Researcher: The surface this binder covers includes an exposed strand, the loop after it and a neighbouring helix on a 2'-5' RNA ligase family protein from Candidatus Rokubacteria bacterium.

The target sequence is: MPYALELGLDDHAAAVVRRLWHDLEDEGIVHMARSGARPHVSVGIWDSLDRDAAEAELTRFAAEVAPLPTTLASVGFFPHVAVFLAPTVTSELLELQAGLHARFSRVGAAPWEHYRPGGWVPHCTLATDVTAEQFTRALEVARRVALPIACRLVEIGIVEFRPVKQLISRPLGRL

The 65-residue minibinder starts as: DEKEIFKELFELAKKMKDFRIFIFIDSKNEVKIIVYNDDGDVRSGELPLEDAPEYLKKIKKFFKK

The predicted pose of the binder on its target:
Amino acid sequence: MPYALELGLDDHAAAVVRRLWHDLEDEGIVHMARSGARPHVSVGIWDSLDRDAAEAELTRFAAEVAPLPTTLASVGFFPHVAVFLAPTVTSELLELQAGLHARFSRVGAAPWEHYRPGGWVPHCTLATDVTAEQFTRALEVARRVALPIACRLVEIGIVEFRPVKQLISRPLGRL
Amino acid sequence: DEKEIFKELFELAKKMKDFRIFIFIDSKNEVKIIVYNDDGDVRSGELPLEDAPEYLKKIKKFFKK
Repeated sequence: MPYALELGLDDHAAAVVRRLWHDLEDEGIVHMARSGARPHVSVGIWDSLDRDAAEAELTRFAAEVAPLPTTLASVGFFPHVAVFLAPTVTSELLELQAGLHARFSRVGAAPWEHYRPGGWVPHCTLATDVTAEQFTRALEVARRVALPIACRLVEIGIVEFRPVKQLISRPLGRL
Repeated sequence: DEKEIFKELFELAKKMKDFRIFIFIDSKNEVKIIVYNDDGDVRSGELPLEDAPEYLKKIKKFFKK
């Protein structure tokens, strides 16, 4: 059962993403709208976590890391795999992600390659597991949104997924 | 006509399963493409959306030798 660490979006950006998920659902692209997920950016995925140690480390991380301003600046896609909104990548975002991985190195096992520092493409998913026809429709829907979207990353959480189950979430603190 | 370009990109990517392909369209309709092969080699470019399918074909040809 894989576990993800997720950054949560502020209420405004989250509402935009949920509206996009609803619009996609109206086009028959239902995955995110029905997943139980919240709008998020995943920063790490492991095949397993020590649950008690992970909760303790998440709580400590959240208390020490301030909310991070960003923008959702482009519509991105990995053809036949996913359509997403891509945040502007900054050194601060990359350092936050790398710091989280360093902290979780003794807590998690079998980290997923595409979520390791250095190989990570940050994204907020709009559609996944789409057919060719759905892919085109998903891009049309996504391109209706006015970019850039001002966004703050304001929470950090742990989820199990497949199916999605929110285990813990903490607001990011102030320094 | 963006629909035909997106469909072409989807079909090309299906034939490039050994690659990680990322395409980003910003608010100015400028496209960035990043392609990784299985060995971790990377090629990237910034180009008009209508040129994206030909760019992917060139990268596929380049890496397939």

How do they fit together?

Modeller: All structures and effects on binding here come from computation, not measurement. The binder's first strand pairs with the target's, with backbone hydrogen bonds from I23 to target F77 and from I25 to target V75. Its first helix lays F6 against target L139 and F10 against target H80, T131, A132 and F135. Residues numbered above 65 always belong to the target.

Researcher: What does A13W/F24S do, with one replacement in that helix and one in the strand?

Modeller: Predicted affinity decreases. W13 keeps alanine's contact with target P79 and reaches H80, while the small serine gives up phenylalanine's packing against F84, A86 and V121. Either replacement could be responsible, and the starting design remains the current lead.

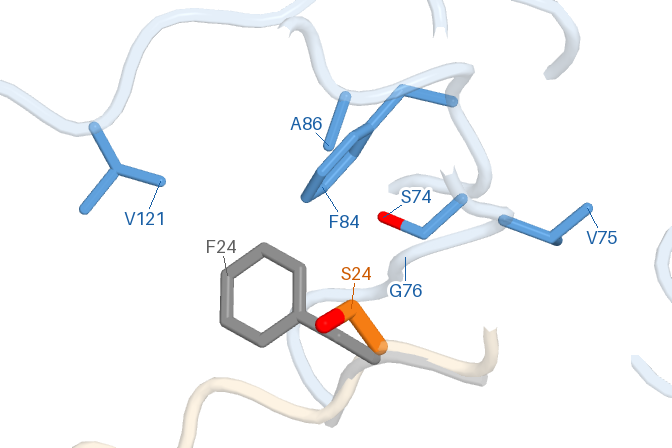
F24S near target F84, A86 and V121, with the old side chain gray, the new one orange and target residues blue. Here and below, any dashes link polar atoms that lie close in one sampled model; the description keeps to bonds found in a majority of the models.

Researcher: And E11R/K14R, both in the first helix?

Modeller: The predicted effect is negative. R11 settles against target A132, which glutamate only grazed, and R14 adds hydrogen bonds to P79 and H80. However, binder F10 loses H80, and L9 and I25 lose F77, so the added polar contacts may not repay the disturbed packing.

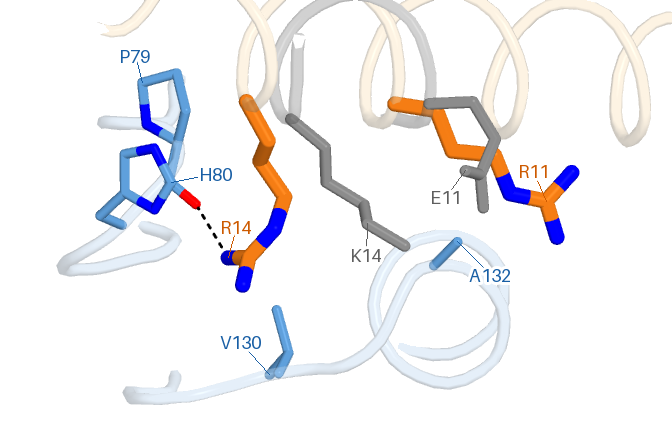
E11R/K14R beside target P79, H80 and A132.

Researcher: What about R20Y/F22M in the first strand?

Modeller: That variant is predicted to be neutral and is not kept. Tyrosine still rests against target H114, without arginine's hydrogen bond. The flexible methionine retains V121 and adds F78, so a loss and a gain may cancel.

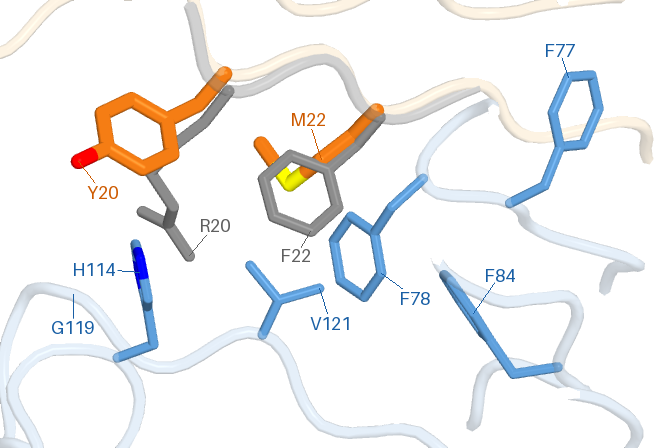
R20Y/F22M with target F78, H114 and V121.

Researcher: How does F6M/I25Q fare?

Modeller: Predicted affinity decreases sharply. M6 keeps target L139 and adds F77. Q25 preserves the backbone bond to V75 but loses isoleucine's packing against F77 and R143, and binder N29 loses its hydrogen bond to R143. A polar amide may suit this spot poorly, though its effect isn't separated from methionine's.

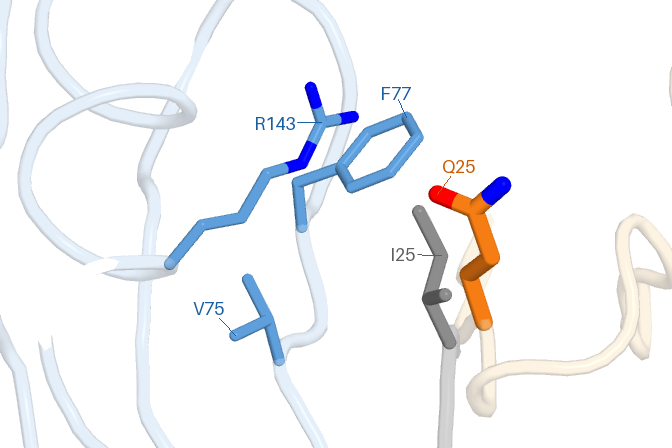
I25Q among target V75, F77 and R143.

Researcher: Suppose the pair is F6M/L9P instead?

Modeller: It is predicted to be strongly deleterious. F6 and L9 originally cover target L139 and F77, but this variant cannot be placed reliably, so its contacts are unknown. Proline lacks a backbone amide hydrogen and could disrupt the first helix.

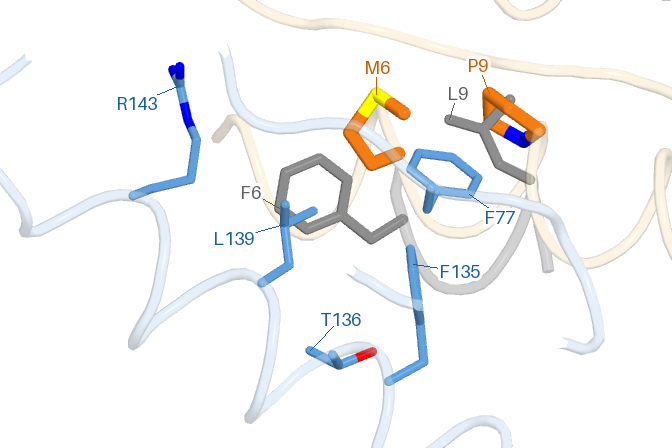
F6M/L9P with target F77 and L139.

Researcher: What happens with the strand neighbours R20Y/I21W?

Modeller: The predicted effect is strongly negative. Y20 leaves target H114, W21 only skims the P79 that isoleucine packed against, and binder I25 loses F77. Since R20Y was tolerated alongside F22M, I suspect tryptophan is too bulky at position 21.

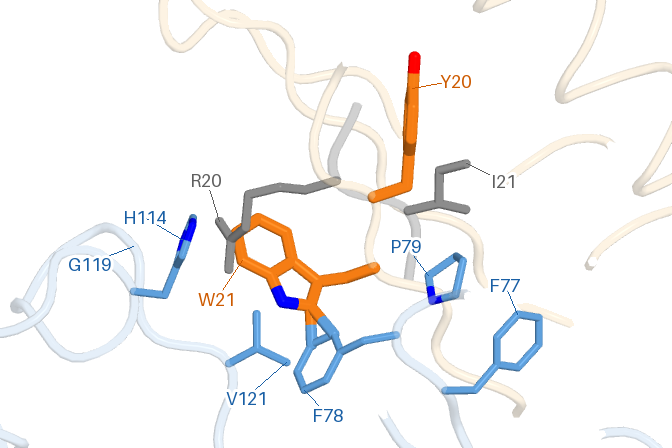
R20Y/I21W near target F78, P79 and H114.

Researcher: And two aromatics at L9W/R20F?

Modeller: There is a large decrease in predicted affinity. W9 still meets target F77, but binder I25 no longer does. F20 lies against H114 without arginine's hydrogen bond. Crowding around F77 and the loss of a polar group are both plausible causes.

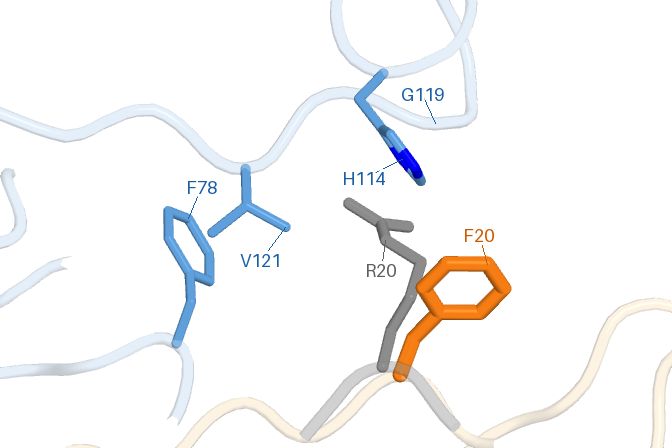
R20F with target F78, H114 and G119.

Researcher: What comes of F10W/K14E in the helix?

Modeller: Predicted affinity increases, making this variant the current lead. W10 retains phenylalanine's contacts with target H80, T131, A132 and F135 and extends to V130. E14 packs against H80 as lysine did, and both new residues gain hydrogen bonds to H80 involving backbone atoms. The larger ring may fill the space between loop and helix more fully, but the gain belongs to the pair.

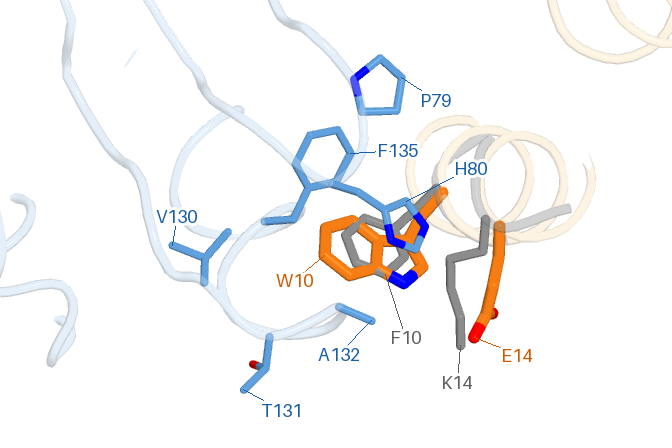
F10W/K14E beside target H80, V130 and F135.

Researcher: From there, what does A13V/R20T do?

Modeller: It is predicted to be deleterious. V13 stays on target P79, while the short threonine trades arginine's H114 contacts for F78. Binder W10 gains packing, but K3, F6 and L9 each lose some. Valine's branching is less suited to a helix than alanine, which may contribute alongside the shorter reach at position 20.

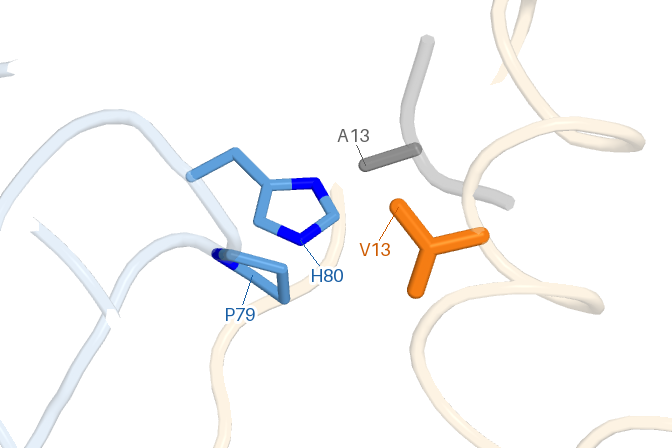
A13V next to target P79 and H80.

Researcher: How about F22V/F24H in the strand?

Modeller: The predicted effect is positive, and both replacements join the current lead. V22 covers target F78 and V121 as phenylalanine did, while H24 only brushes F84, A86 and V121, where F24 packed. Binder R20 gains a hydrogen bond to the G119 backbone. Smaller side chains may let the strand settle differently, but the contacts don't clearly explain the gain.

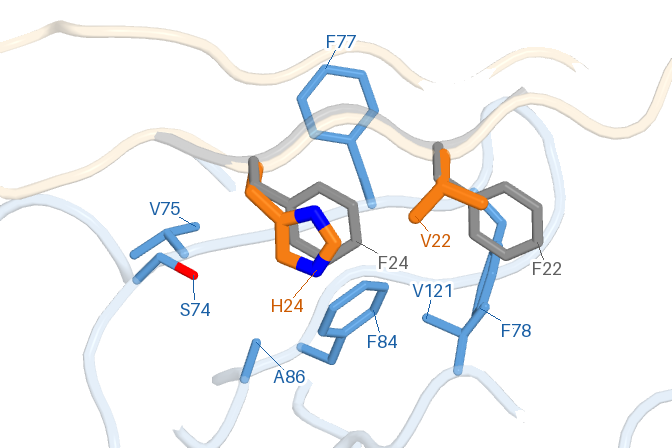
F22V/F24H facing target F78, F84, A86 and V121.

Researcher: What is the effect of K3R/L9F?

Modeller: Predicted affinity is essentially unchanged. Near the helix's start, R3 forms a salt bridge with target E140, which lysine hardly reaches in the current lead. F9 takes over leucine's contact with F77. The salt bridge may be too exposed to water to add much.

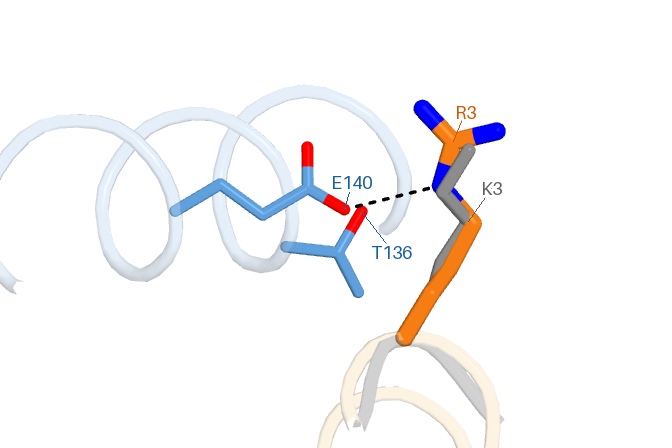
K3R opposite target T136 and E140.

Researcher: And L9F/D51E?

Modeller: This is predicted to be neutral too. Position 9 again meets target F77, and position 51, in the second helix, has no lasting target contact with either acid. Leucine and phenylalanine seem to offer F77 comparable hydrophobic cover.

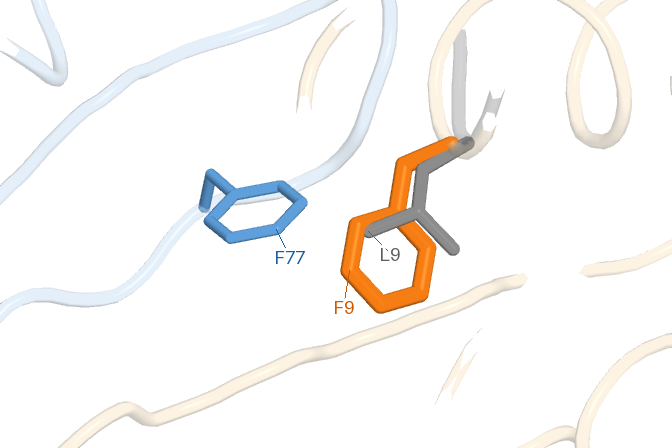
L9F against target F77.

Researcher: What about K3R/N29S?

Modeller: The predicted effect is negligible. R3 again pairs with target E140, and S29, in the second strand, preserves asparagine's hydrogen bond to R143. That arginine gains a backbone-mediated bond with binder D26 but loses contact with F6, apparently an even exchange.

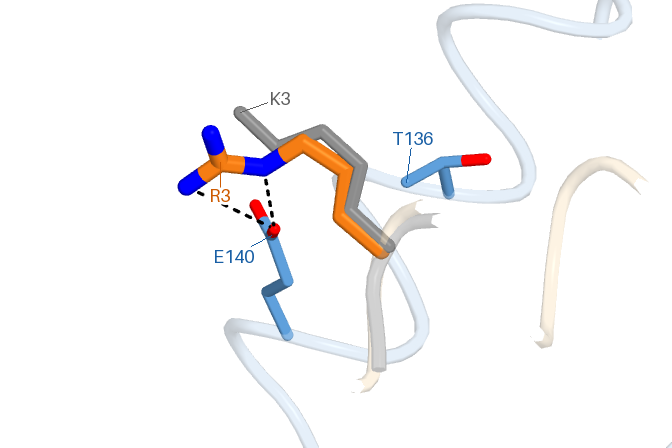
K3R with target T136 and E140.

Researcher: What does A13S/H24F give, with phenylalanine back at 24?

Modeller: Predicted affinity holds about level, so the current lead stays. S13 keeps target P79 and adds a hydrogen bond to H80, while F24 recovers its packing against F84, A86 and V121. Unless the replacements offset each other, filling that hydrophobic patch seems to matter little.

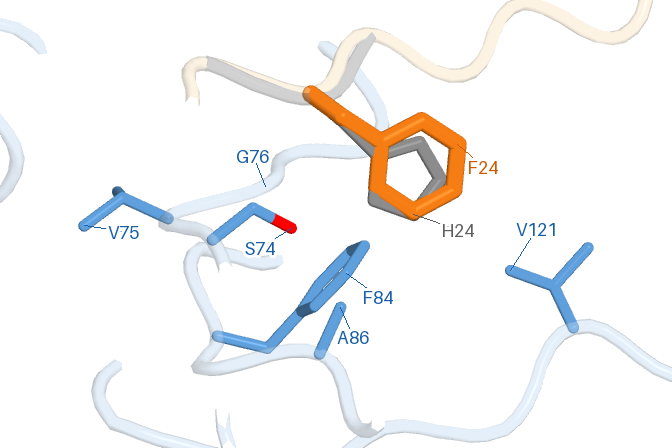
H24F over target F84, A86 and V121.

Researcher: How does R20L/N29T turn out?

Modeller: It is predicted to be highly deleterious. Leucine touches target F78 and H114 but cannot donate arginine's hydrogen bond to the G119 backbone. T29 loses the bond to R143 that both asparagine and serine made. Losing polar links at two separate sites may explain the drop.

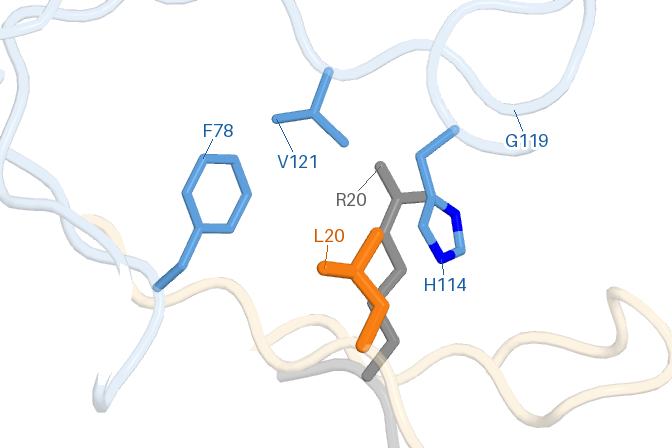
R20L near target F78, H114 and G119.

Researcher: And W10K/I23R?

Modeller: Predicted affinity decreases steeply. In the current lead, W10 nestles between target H80 and F135, and I23 both pairs with and packs against F77. No dependable bound arrangement emerges for the variant, so I can only infer that these largely nonpolar sites accommodate charges poorly.

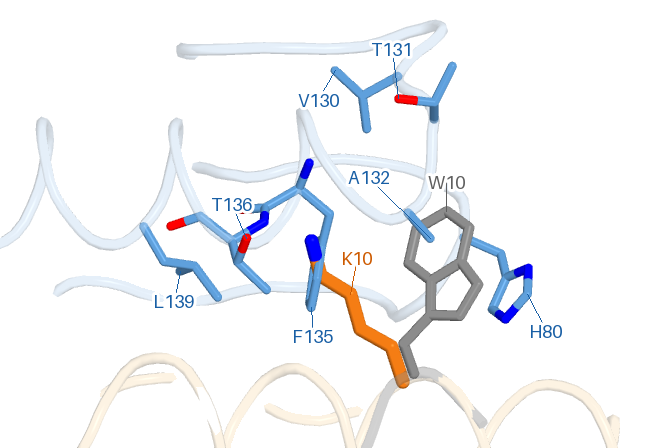
W10K overlaid on the current lead's pose, with target H80, V130 and F135.

Researcher: What happens with F6L/S27N?

Modeller: The predicted effect is large and negative. Leucine keeps target L139 but misses T136 and R143, which phenylalanine reaches in the current lead, and binder L9 loses F77. Loop position 27 makes only glancing contact before and after. That points toward lost ring coverage of the target helix, without isolating it.

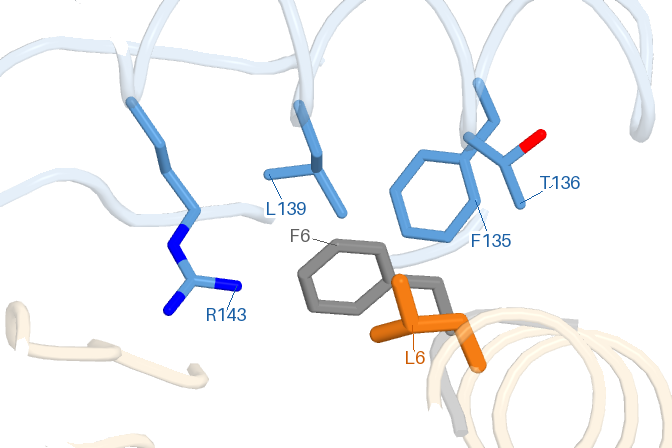
F6L along target T136, L139 and R143.

Researcher: What about I21V/I25Y?

Modeller: This pair is predicted to be severely deleterious. V21 retains target P79. Y25 keeps the backbone bond to V75 and hydrogen-bonds to R143, but loses isoleucine's packing against F77 and R143. As with glutamine, strand pairing seems insufficient without that hydrophobic fit, though valine may share the cost.

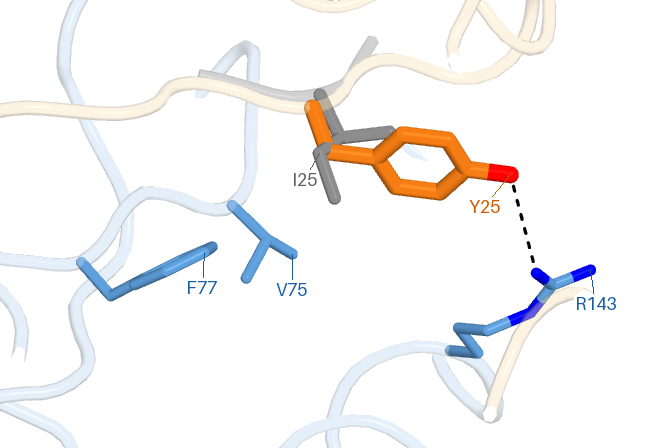
I25Y with target V75, F77 and R143.

Researcher: And R20K/I21V?

Modeller: Predicted affinity decreases. Lysine reproduces arginine's contacts with target H114 and G119, and valine still meets P79. Binder F6 loses R143, but that also happened in a neutral variant, so the contacts leave this result unexplained.

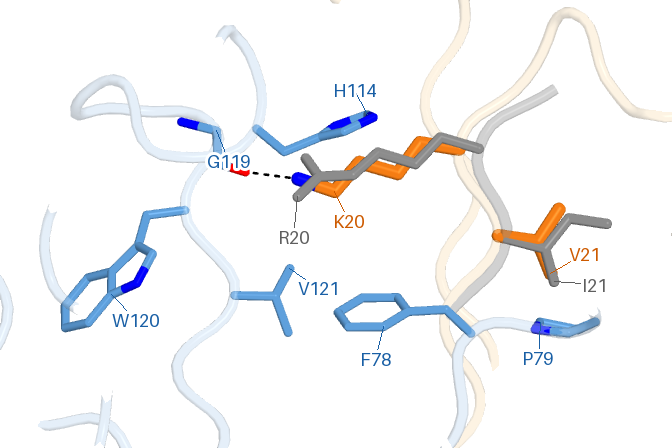
R20K/I21V beside target P79, H114 and G119.

Researcher: Which design is best overall?

Modeller: The one carrying F10W/K14E/F22V/F24H, which has a confidently modelled interface and much higher predicted affinity than the start.

Its sequence is: DEKEIFKELWELAEKMKDFRIVIHIDSKNEVKIIVYNDDGDVRSGELPLEDAPEYLKKIKKFFKK

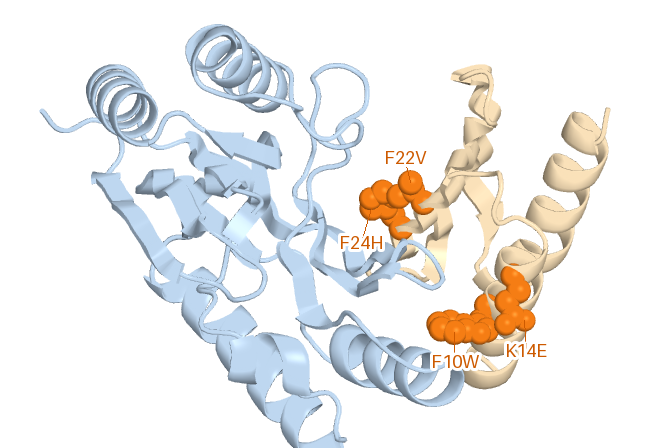
The whole final complex, with the target pale blue, the binder pale orange and the F10W/K14E/F22V/F24H side chains as orange spheres.

Researcher: So what does this target want from a binder?

Modeller: The predictions favor a strand that pairs with target V75 and F77, with isoleucines at binder positions 21, 23 and 25 covering P79, F77 and R143. Beside it, they favor a helix with phenylalanine at 6, leucine or phenylalanine at 9, a small residue at 13, and tryptophan at 10 together with glutamate at 14 around target H80.

Arginine is the best-supported choice at binder position 20, reaching target H114 and G119, although tyrosine is tolerated in one pairing. Asparagine or serine at 29 maintains the hydrogen bond to R143. Valine at 22 and histidine at 24 are favored together, though histidine itself seems dispensable.

The predictions disfavor variants with proline in the helix, charges at 10 and 23, glutamine or tyrosine at 25, great bulk at 21, or no ring at 6. Since the replacements come in pairs, these individual preferences remain inferences. An extra salt bridge or hydrogen bond does not reliably raise predicted affinity, especially when existing packing is lost along the way.